# Side-chain swaps in a minibinder for RNase P component 2

The target was RNase P component 2 from Thermofilum pendens.

Target sequence: MLRGFTLRSKRRYVLLEYTGEGEASAEEVLSKVRLLVAKLFGLVGLADVNPDLVYSWGGKVFVVAVRREGLEKLLASLVLDRSYSMKILSVTGSLRRAKKLIASMRK

Starting minibinder sequence: SEEIEEILEQVVKAIKQYKKAMQEQGVSEKMAKRAVRNVIEAVRNLAGDPEGLRSLLNAVVIVIELIESGKAAEFFAELEAEEEEEQ

Predicted structure:
Amino acid sequence: MLRGFTLRSKRRYVLLEYTGEGEASAEEVLSKVRLLVAKLFGLVGLADVNPDLVYSWGGKVFVVAVRREGLEKLLASLVLDRSYSMKILSVTGSLRRAKKLIASMRK
Amino acid sequence: SEEIEEILEQVVKAIKQYKKAMQEQGVSEKMAKRAVRNVIEAVRNLAGDPEGLRSLLNAVVIVIELIESGKAAEFFAELEAEEEEEQ
């Protein structure tokens, strides 16, 4: 229970590219990310990462928000994932910057 | 910049250690090459971002530790089985 403090945890935003056939939904990408993290680091690790899918474009590019302290566990999970269906494009400190990067890719 | 160059040197070392750790655990040459290539691509994508590169470096170190402790072995075995089915 949140007991009177603000939710000012620092977040990081990871831009991912889905490289499989067709398009992926945000729900599918988030489910895959949660599964990868949980398989490697358990439910404690998943809580540390606390991934949320906060933006997507074209069923191919996705922005996953994570807690700062969990960023490296997410990246490790993606590196270790042998399906290689999600490439790491960028890591940013703000959603606005992530959206700008995606906008530049649309051209 | 000098900071990015320093981090990239460390990343190169970590990639070599990553490949060695995989091979010592019996990961096939094909899978080890794919893993290294995918890490190199992530490095290229983050090349202008020293904070991102440092986070990736730290993530590769974590992966090496998981491999060397044996905690990743089941994970690798599952992916190799999937690769054979896709071939």

Every structure and binding outcome here was computed, and none came from a measurement.

## 1. F75Y

The first candidate swapped Phe75, which lay in the binder's fourth helix against target Leu80, for tyrosine. This was predicted to stabilize the complex and became the baseline.

Tyr75 packed against target Lys39 and Leu40, while binder Ala72 took up contact with Leu80. A ring with a polar tip plausibly suited a spot where a hydrophobic surface met a lysine.

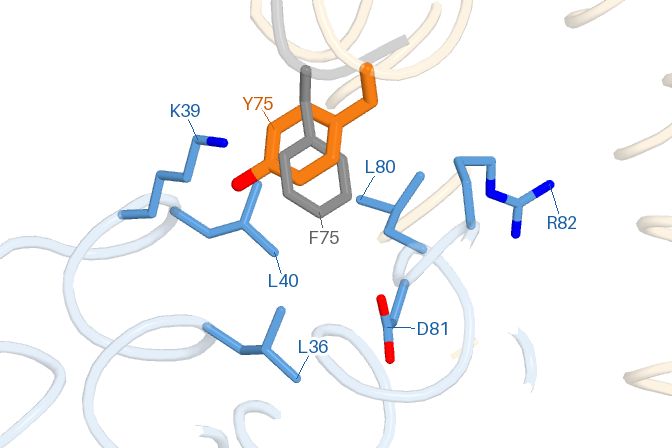
F75Y near target Lys39, Leu40 and Leu80, with the old side chain gray, the new one orange and target residues blue. Dashes in these pictures mark polar contacts in a single prediction; the text goes by what most predictions agree on, which may be fewer bonds.

## 2. E2K, V63L and L79H

Binder Glu2 had no lasting target contact, Val63 in helix 3 touched target Ala76, Val79 and Leu80, and Leu79 in helix 4 leaned on target Arg82. Together, the swaps left predicted stability about the same, and the baseline stood.

Lys2 stayed out of the interface, Leu63 kept Ala76 and Leu80, and His79 only grazed target Lys39 and Arg82. Binder Asn38 gained a hydrogen bond while Tyr18 and Asn58 lost theirs, so opposing effects may have cancelled.

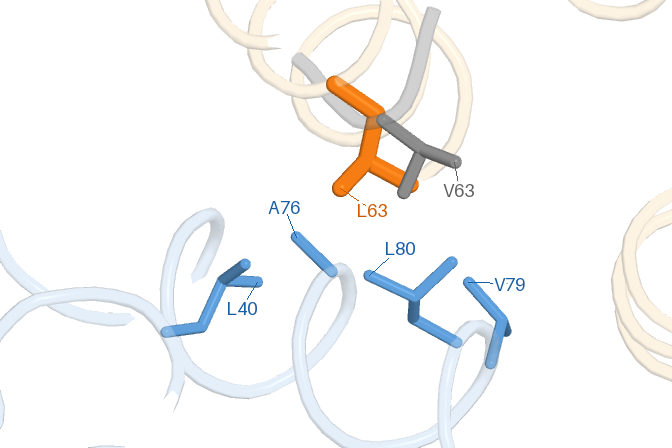
V63L beside target Ala76, Val79 and Leu80.

## 3. A35I

Ala35, in binder helix 2, made a backbone hydrogen bond to target Tyr84. The calculation disfavored isoleucine there, and the swap was dropped.

Ile35 reached target Leu80, but binder Tyr18 lost its hold on target Val79 and Arg82, and binder Arg34 came near the like-charged Arg82. The branched side chain probably rearranged a corner that had little spare room.

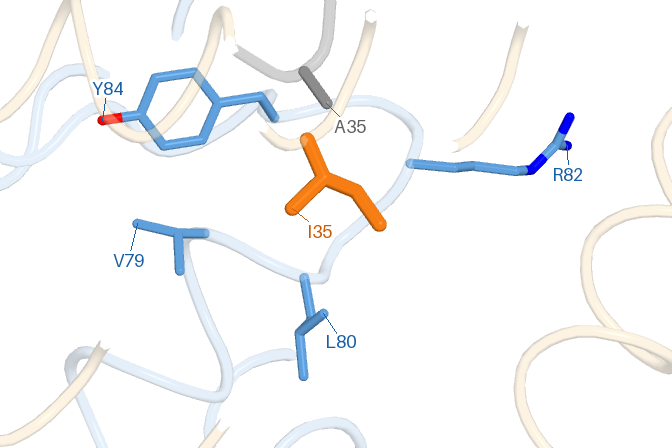
A35I among target Val79, Leu80, Arg82 and Tyr84.

## 4. D49L, E51Q and Y75R

Binder Asp49, in a loop, brushed target Val91. Glu51 in helix 3 formed a salt bridge with target Arg12, and Tyr75 rested on target Lys39 and Leu40. The three swaps were predicted to destabilize the complex and were discarded.

Leu49 made only glancing contact, Gln51 lost the salt bridge, and Arg75 put a positive charge beside Lys39. Either change in electrostatics could have contributed.

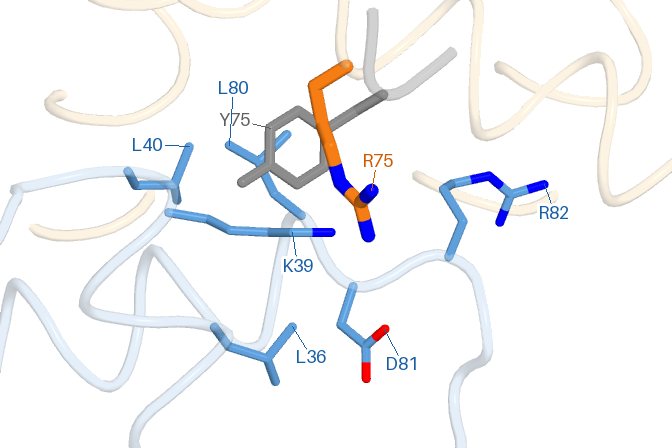
Y75R near target Lys39, Leu40 and Leu80.

## 5. L56M, V63L and F76V

In binder helix 3, Leu56 skimmed target Leu75 and Val79, and Val63 met target Ala76, Val79 and Leu80. Phe76 in helix 4 lay against target Leu80 and Arg82. The calculation favored this candidate, and all three swaps entered the baseline.

Met56 settled against Leu75 and Val79, Leu63 held Ala76 and Leu80, and Val76 withdrew from the target. Binder Asn38 gained a hydrogen bond to the Val79 backbone, though Tyr18 and Asn58 lost theirs. Repacking around target Val79 and Leu80 may have helped, but no single swap could be credited.

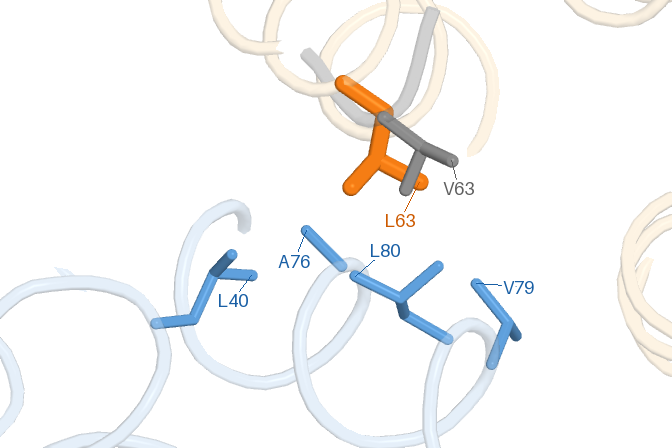
V63L with target Leu40, Ala76, Val79 and Leu80.

## 6. L79V

Binder Leu79 now packed against target Leu80. Shortening it to valine was predicted to destabilize the complex, so leucine stayed.

Val79 touched target Arg82 instead, and the salt bridge from binder Glu78 to target Lys39 disappeared. Valine has less reach and suits helices less well, either of which could have unsettled helix 4.

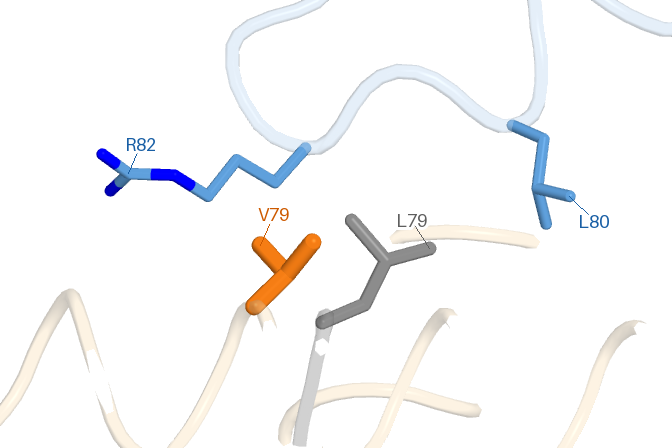
L79V beside target Leu80 and Arg82.

## 7. L66A

Leu66 in binder helix 3 covered target Leu40 and Phe41. Trimming it to alanine made essentially no difference to predicted stability, and the baseline was unchanged.

Ala66 had no persistent target contact, while binder Leu79 and Glu82 replaced Glu86 against target Arg82. Either the leucine contributed little or that rearrangement compensated for it.

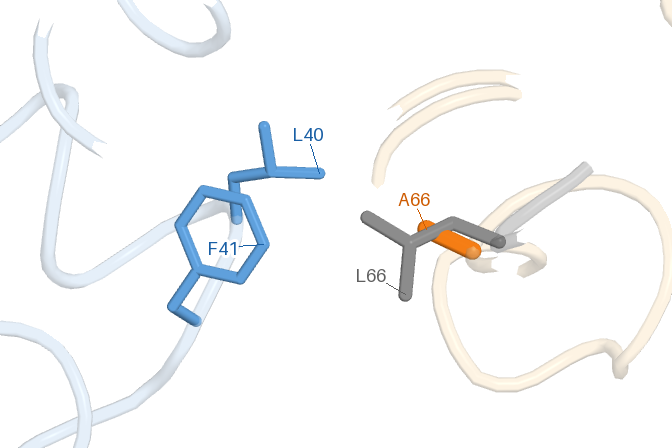
L66A opposite target Leu40 and Phe41.

## 8. M56L

This candidate returned binder Met56, which lay on target Leu75 and Val79, to leucine. The calculation had no clear preference, and methionine remained.

Leu56 touched the same residues only lightly. Methionine's closer packing was therefore unlikely to explain candidate 5's gain, which pointed toward V63L, F76V or their combination.

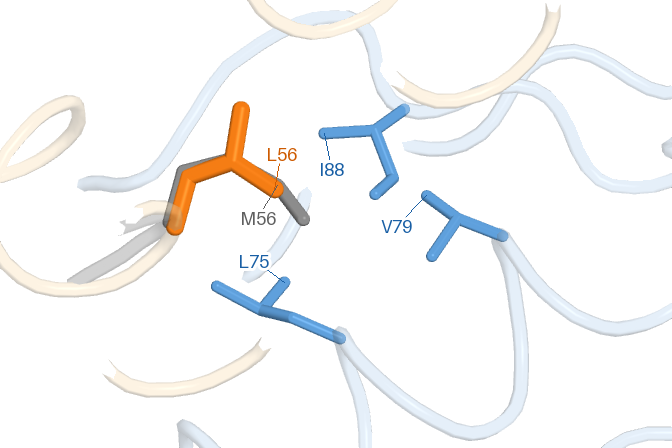
M56L near target Leu75, Val79 and Ile88.

## 9. E78W

Glu78 in binder helix 4 formed a salt bridge with target Lys39. Tryptophan in its place was disfavored by the calculation and was not kept.

Trp78 packed on target Lys39 and Leu80, but binder Tyr75 lost Lys39 and binder Leu79 lost Leu80. The large ring apparently displaced existing contacts while giving up a charge pair.

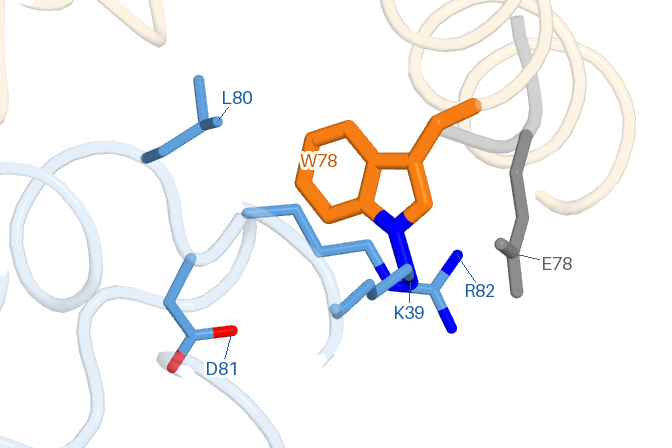
E78W beside target Lys39, Leu80 and Arg82.

## 10. M56A, A72L and L79H

Binder Met56 sat on target Leu75 and Val79, Ala72 in helix 4 grazed target Leu40, and Leu79 touched target Leu80. This combination was predicted to destabilize the complex strongly and was set aside.

Ala56 hardly reached Leu75, Leu72 met Leu80, and His79 turned to target Arg82. Binder Ala59 lost target Ala76, and the binder's Glu78 salt bridge broke. Removing bulk in one place and adding it in another may have spoiled the fit, though the swaps' shares were unresolved.

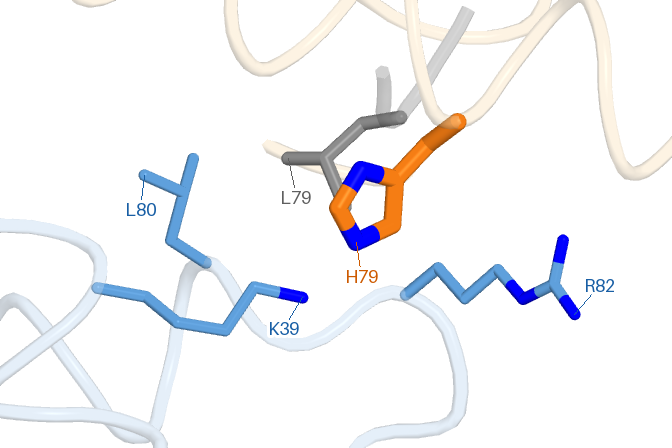
L79H near target Lys39, Leu80 and Arg82.

## 11. N38F, L66F and E86D

Asn38 in binder helix 2 hydrogen-bonded to the backbone of target Val79 and Asp81. Leu66 covered target Leu40 and Phe41, and Glu86 in helix 4 paired with target Arg82. The calculation disfavored the trio, leaving the baseline in place.

Phe38 packed on Val79 and Arg82 without the hydrogen bonds, Phe66 met target Leu40 and Leu80, and the shorter Asp86 lost Arg82. The added ring contacts probably failed to repay the polar ones lost.

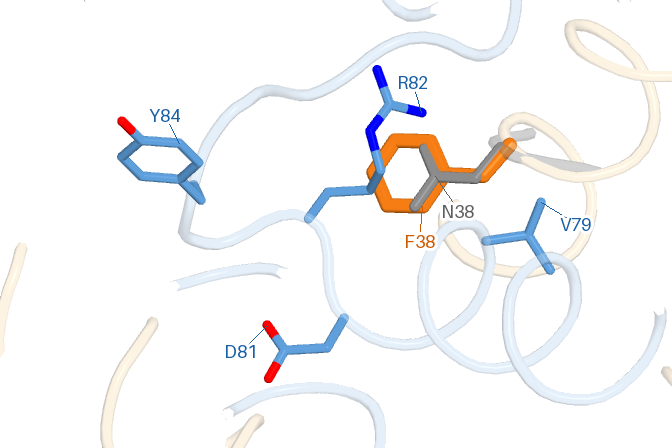
N38F among target Val79, Asp81, Arg82 and Tyr84.

## 12. R34W

Arg34 in binder helix 2 packed against target Arg82 despite their like charges. With tryptophan there, the complex was predicted to be destabilized, so arginine was retained.

Trp34 still touched Arg82, but binder Glu83 lost its salt bridge to that residue and Glu86 no longer packed on it. Disturbing these neighbors may have outweighed any relief from repulsion.

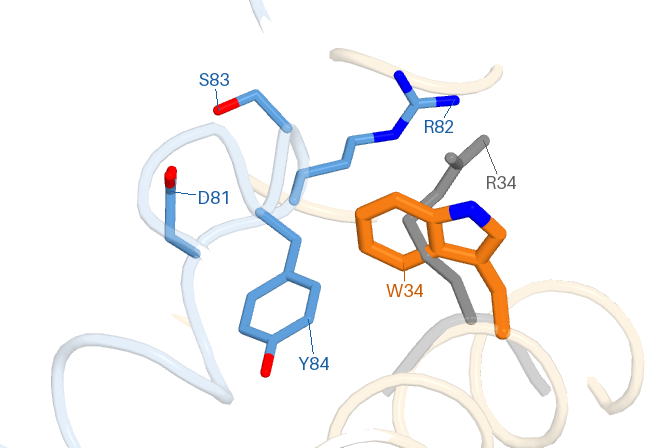
R34W beside target Arg82 and Tyr84.

## 13. R34D, Y75V and L79H

Binder Arg34 touched target Arg82, Tyr75 now spanned target Lys39, Leu40 and Leu80, and Leu79 also met Leu80. The three swaps were disfavored by the calculation and went no further.

Asp34 formed no stable contact, despite its complementary charge. Val75 and His79 both lost Leu80, and binder Glu83 and Glu86 lost their salt bridges to Arg82. Helix 4 seemed to have loosened at several points.

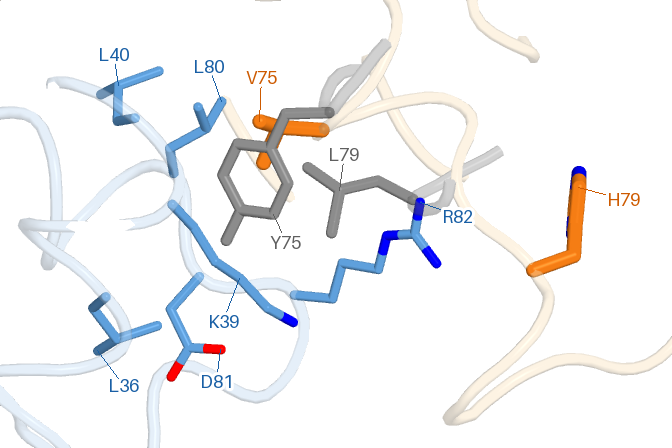
Y75V and L79H near target Lys39, Leu40, Leu80 and Arg82.

## 14. N45L, L66P and A72L

Asn45 in binder helix 2 hydrogen-bonded to the backbone of target Ile88 and touched target Leu89. Leu66 covered target Leu40 and Phe41, and Ala72 brushed Leu40. A large destabilization was predicted, and the candidate was dropped.

Leu45 kept Leu89 but lost the hydrogen bond, Pro66 left the interface, and Leu72 pressed on Leu40. Since alanine had been tolerated at position 66, any cost from proline more likely came from distorting the helix than from lost contact. The other swaps could also have mattered.

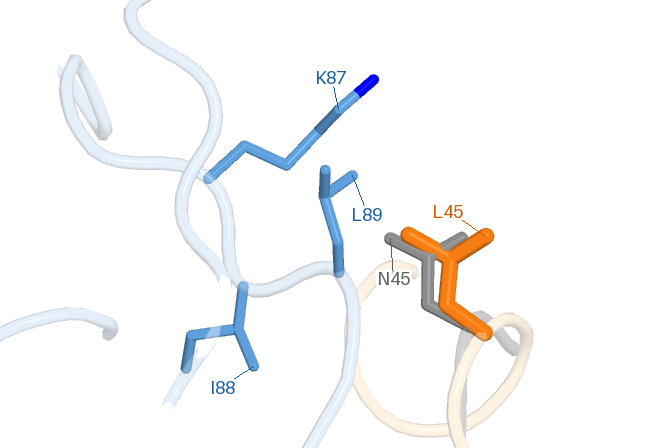
N45L alongside target Lys87, Ile88 and Leu89.

## 15. R34N

This swap put asparagine in place of binder Arg34, the residue lying against target Arg82. The calculation disfavored it, and the baseline held.

Asn34 hydrogen-bonded to the Arg82 backbone, but binder Glu78 lost its salt bridge to target Lys39. As with tryptophan, binder Leu79 came off target Leu80 and Glu86 stopped packing on Arg82. This suggested that Arg34 indirectly supported the contacts of helix 4.

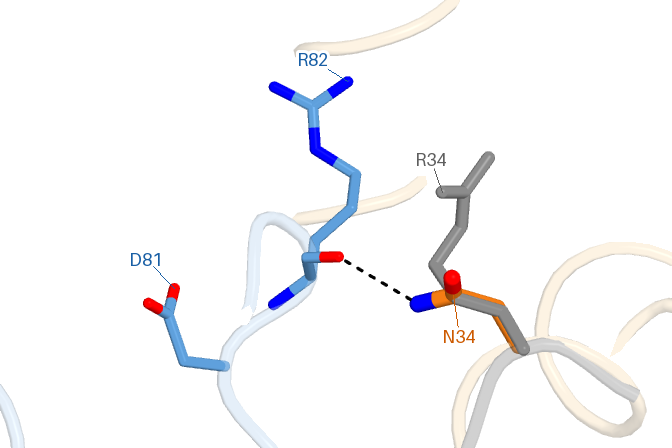
R34N near target Asp81 and Arg82.

## 16. Y18F, E41L and L63F

Tyr18 in binder helix 1 skimmed target Leu80. Glu41 in helix 2 touched target Tyr84 and formed a salt bridge with target Lys87, while Leu63 lay on target Ala76 and Leu80. The calculation strongly disfavored these swaps, and none was kept.

Phe18 and Phe63 both packed on Leu80, but Phe63 lost Ala76 and Leu41 kept only Tyr84. Binder Leu79 also lost Leu80. Crowding there and the missing salt bridge were both plausible causes.

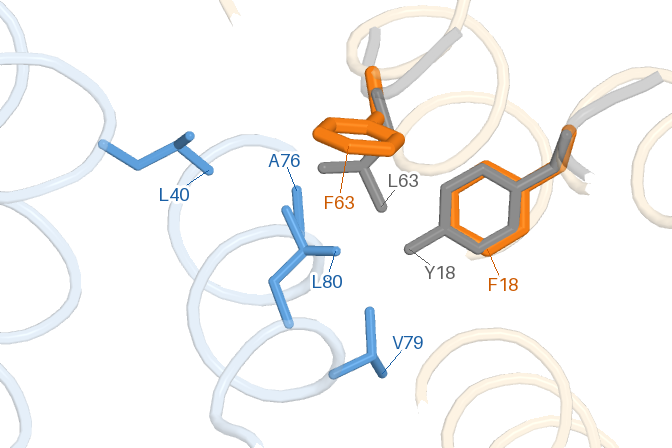
L63F and Y18F around target Ala76, Val79 and Leu80.

## 17. Y75L

Binder Tyr75, spanning target Lys39, Leu40 and Leu80, was swapped for leucine. This was predicted to destabilize the complex, so tyrosine stayed.

Leu75 retained only Leu40. Together with the earlier phenylalanine comparison, this suggested that the site rewarded tyrosine's reach and polar tip beyond hydrophobicity alone.

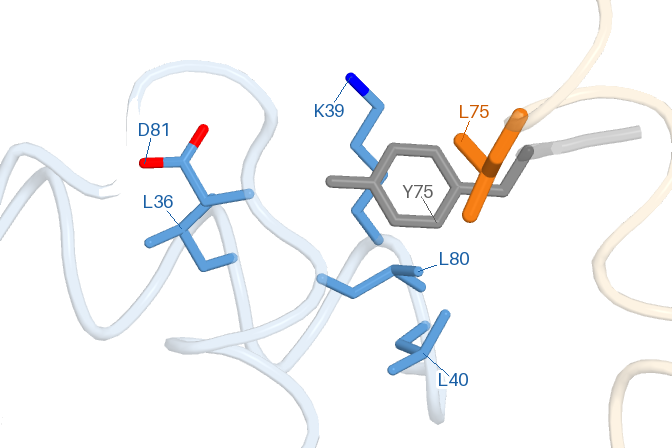
Y75L beside target Lys39, Leu40 and Leu80.

## 18. N38Q

Binder Asn38 hydrogen-bonded to the backbone of target Val79 and Asp81 and packed against Val79 and Tyr84. Lengthening it to glutamine was disfavored by the calculation, and the swap was not adopted.

Gln38 kept the Asp81 bond and the Tyr84 contact but lost Val79. The extra methylene probably put the amide out of position to bridge both backbone sites.

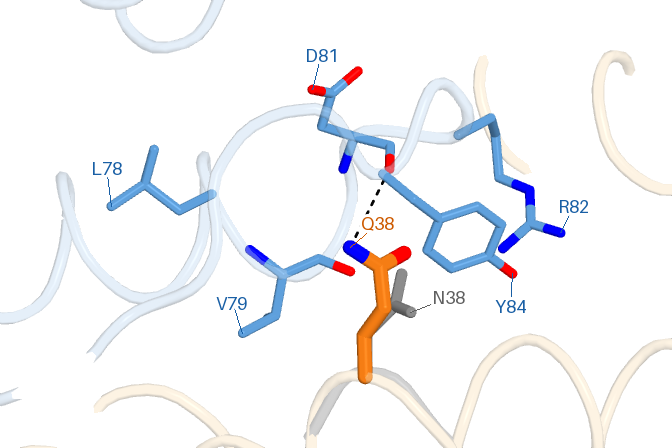
N38Q among target Val79, Asp81 and Tyr84.

## The resulting design

The best design was candidate 5, carrying F75Y, L56M, V63L and F76V. It was predicted to form a far more stable complex than the starting design, with a confidently modelled interface.

Final sequence: SEEIEEILEQVVKAIKQYKKAMQEQGVSEKMAKRAVRNVIEAVRNLAGDPEGLRSMLNAVVILIELIESGKAAEYVAELEAEEEEEQ

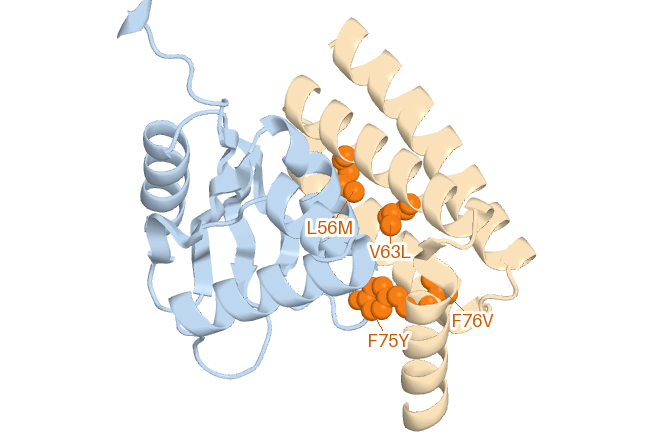
The whole final complex, with the target pale blue, the binder pale orange and the side chains that differ from the start as orange spheres.

## What this target wants from a binder

The predictions favored fitted hydrophobic packing over target Leu75, Ala76, Val79 and Leu80, supplied by binder Val39, Ala59, Leu63, Leu79 and either methionine or leucine at position 56. Tyrosine was preferred at binder position 75, spanning target Lys39, Leu40 and Leu80. Binder Leu66 could shrink to alanine without a clear predicted cost.

Around that patch, the calculation favored precisely placed polar groups. Binder Asn38 bridged the target backbone, and Glu78 paired with target Lys39. Binder Asn45 bonded to the backbone of target Ile88, Glu41 paired with target Lys87, and Glu83 and Glu86 paired with target Arg82, although none of these four was tested alone. Arginine remained the preferred residue at binder position 34 despite the neighboring positive charge.

The predictions argued against adding bulk at binder positions 35 and 78, shrinking 75 or 79, and lengthening 38. With less certainty, they also discouraged leucine at 72, proline in helix 3, and trading salt bridges or backbone hydrogen bonds for hydrophobic contact.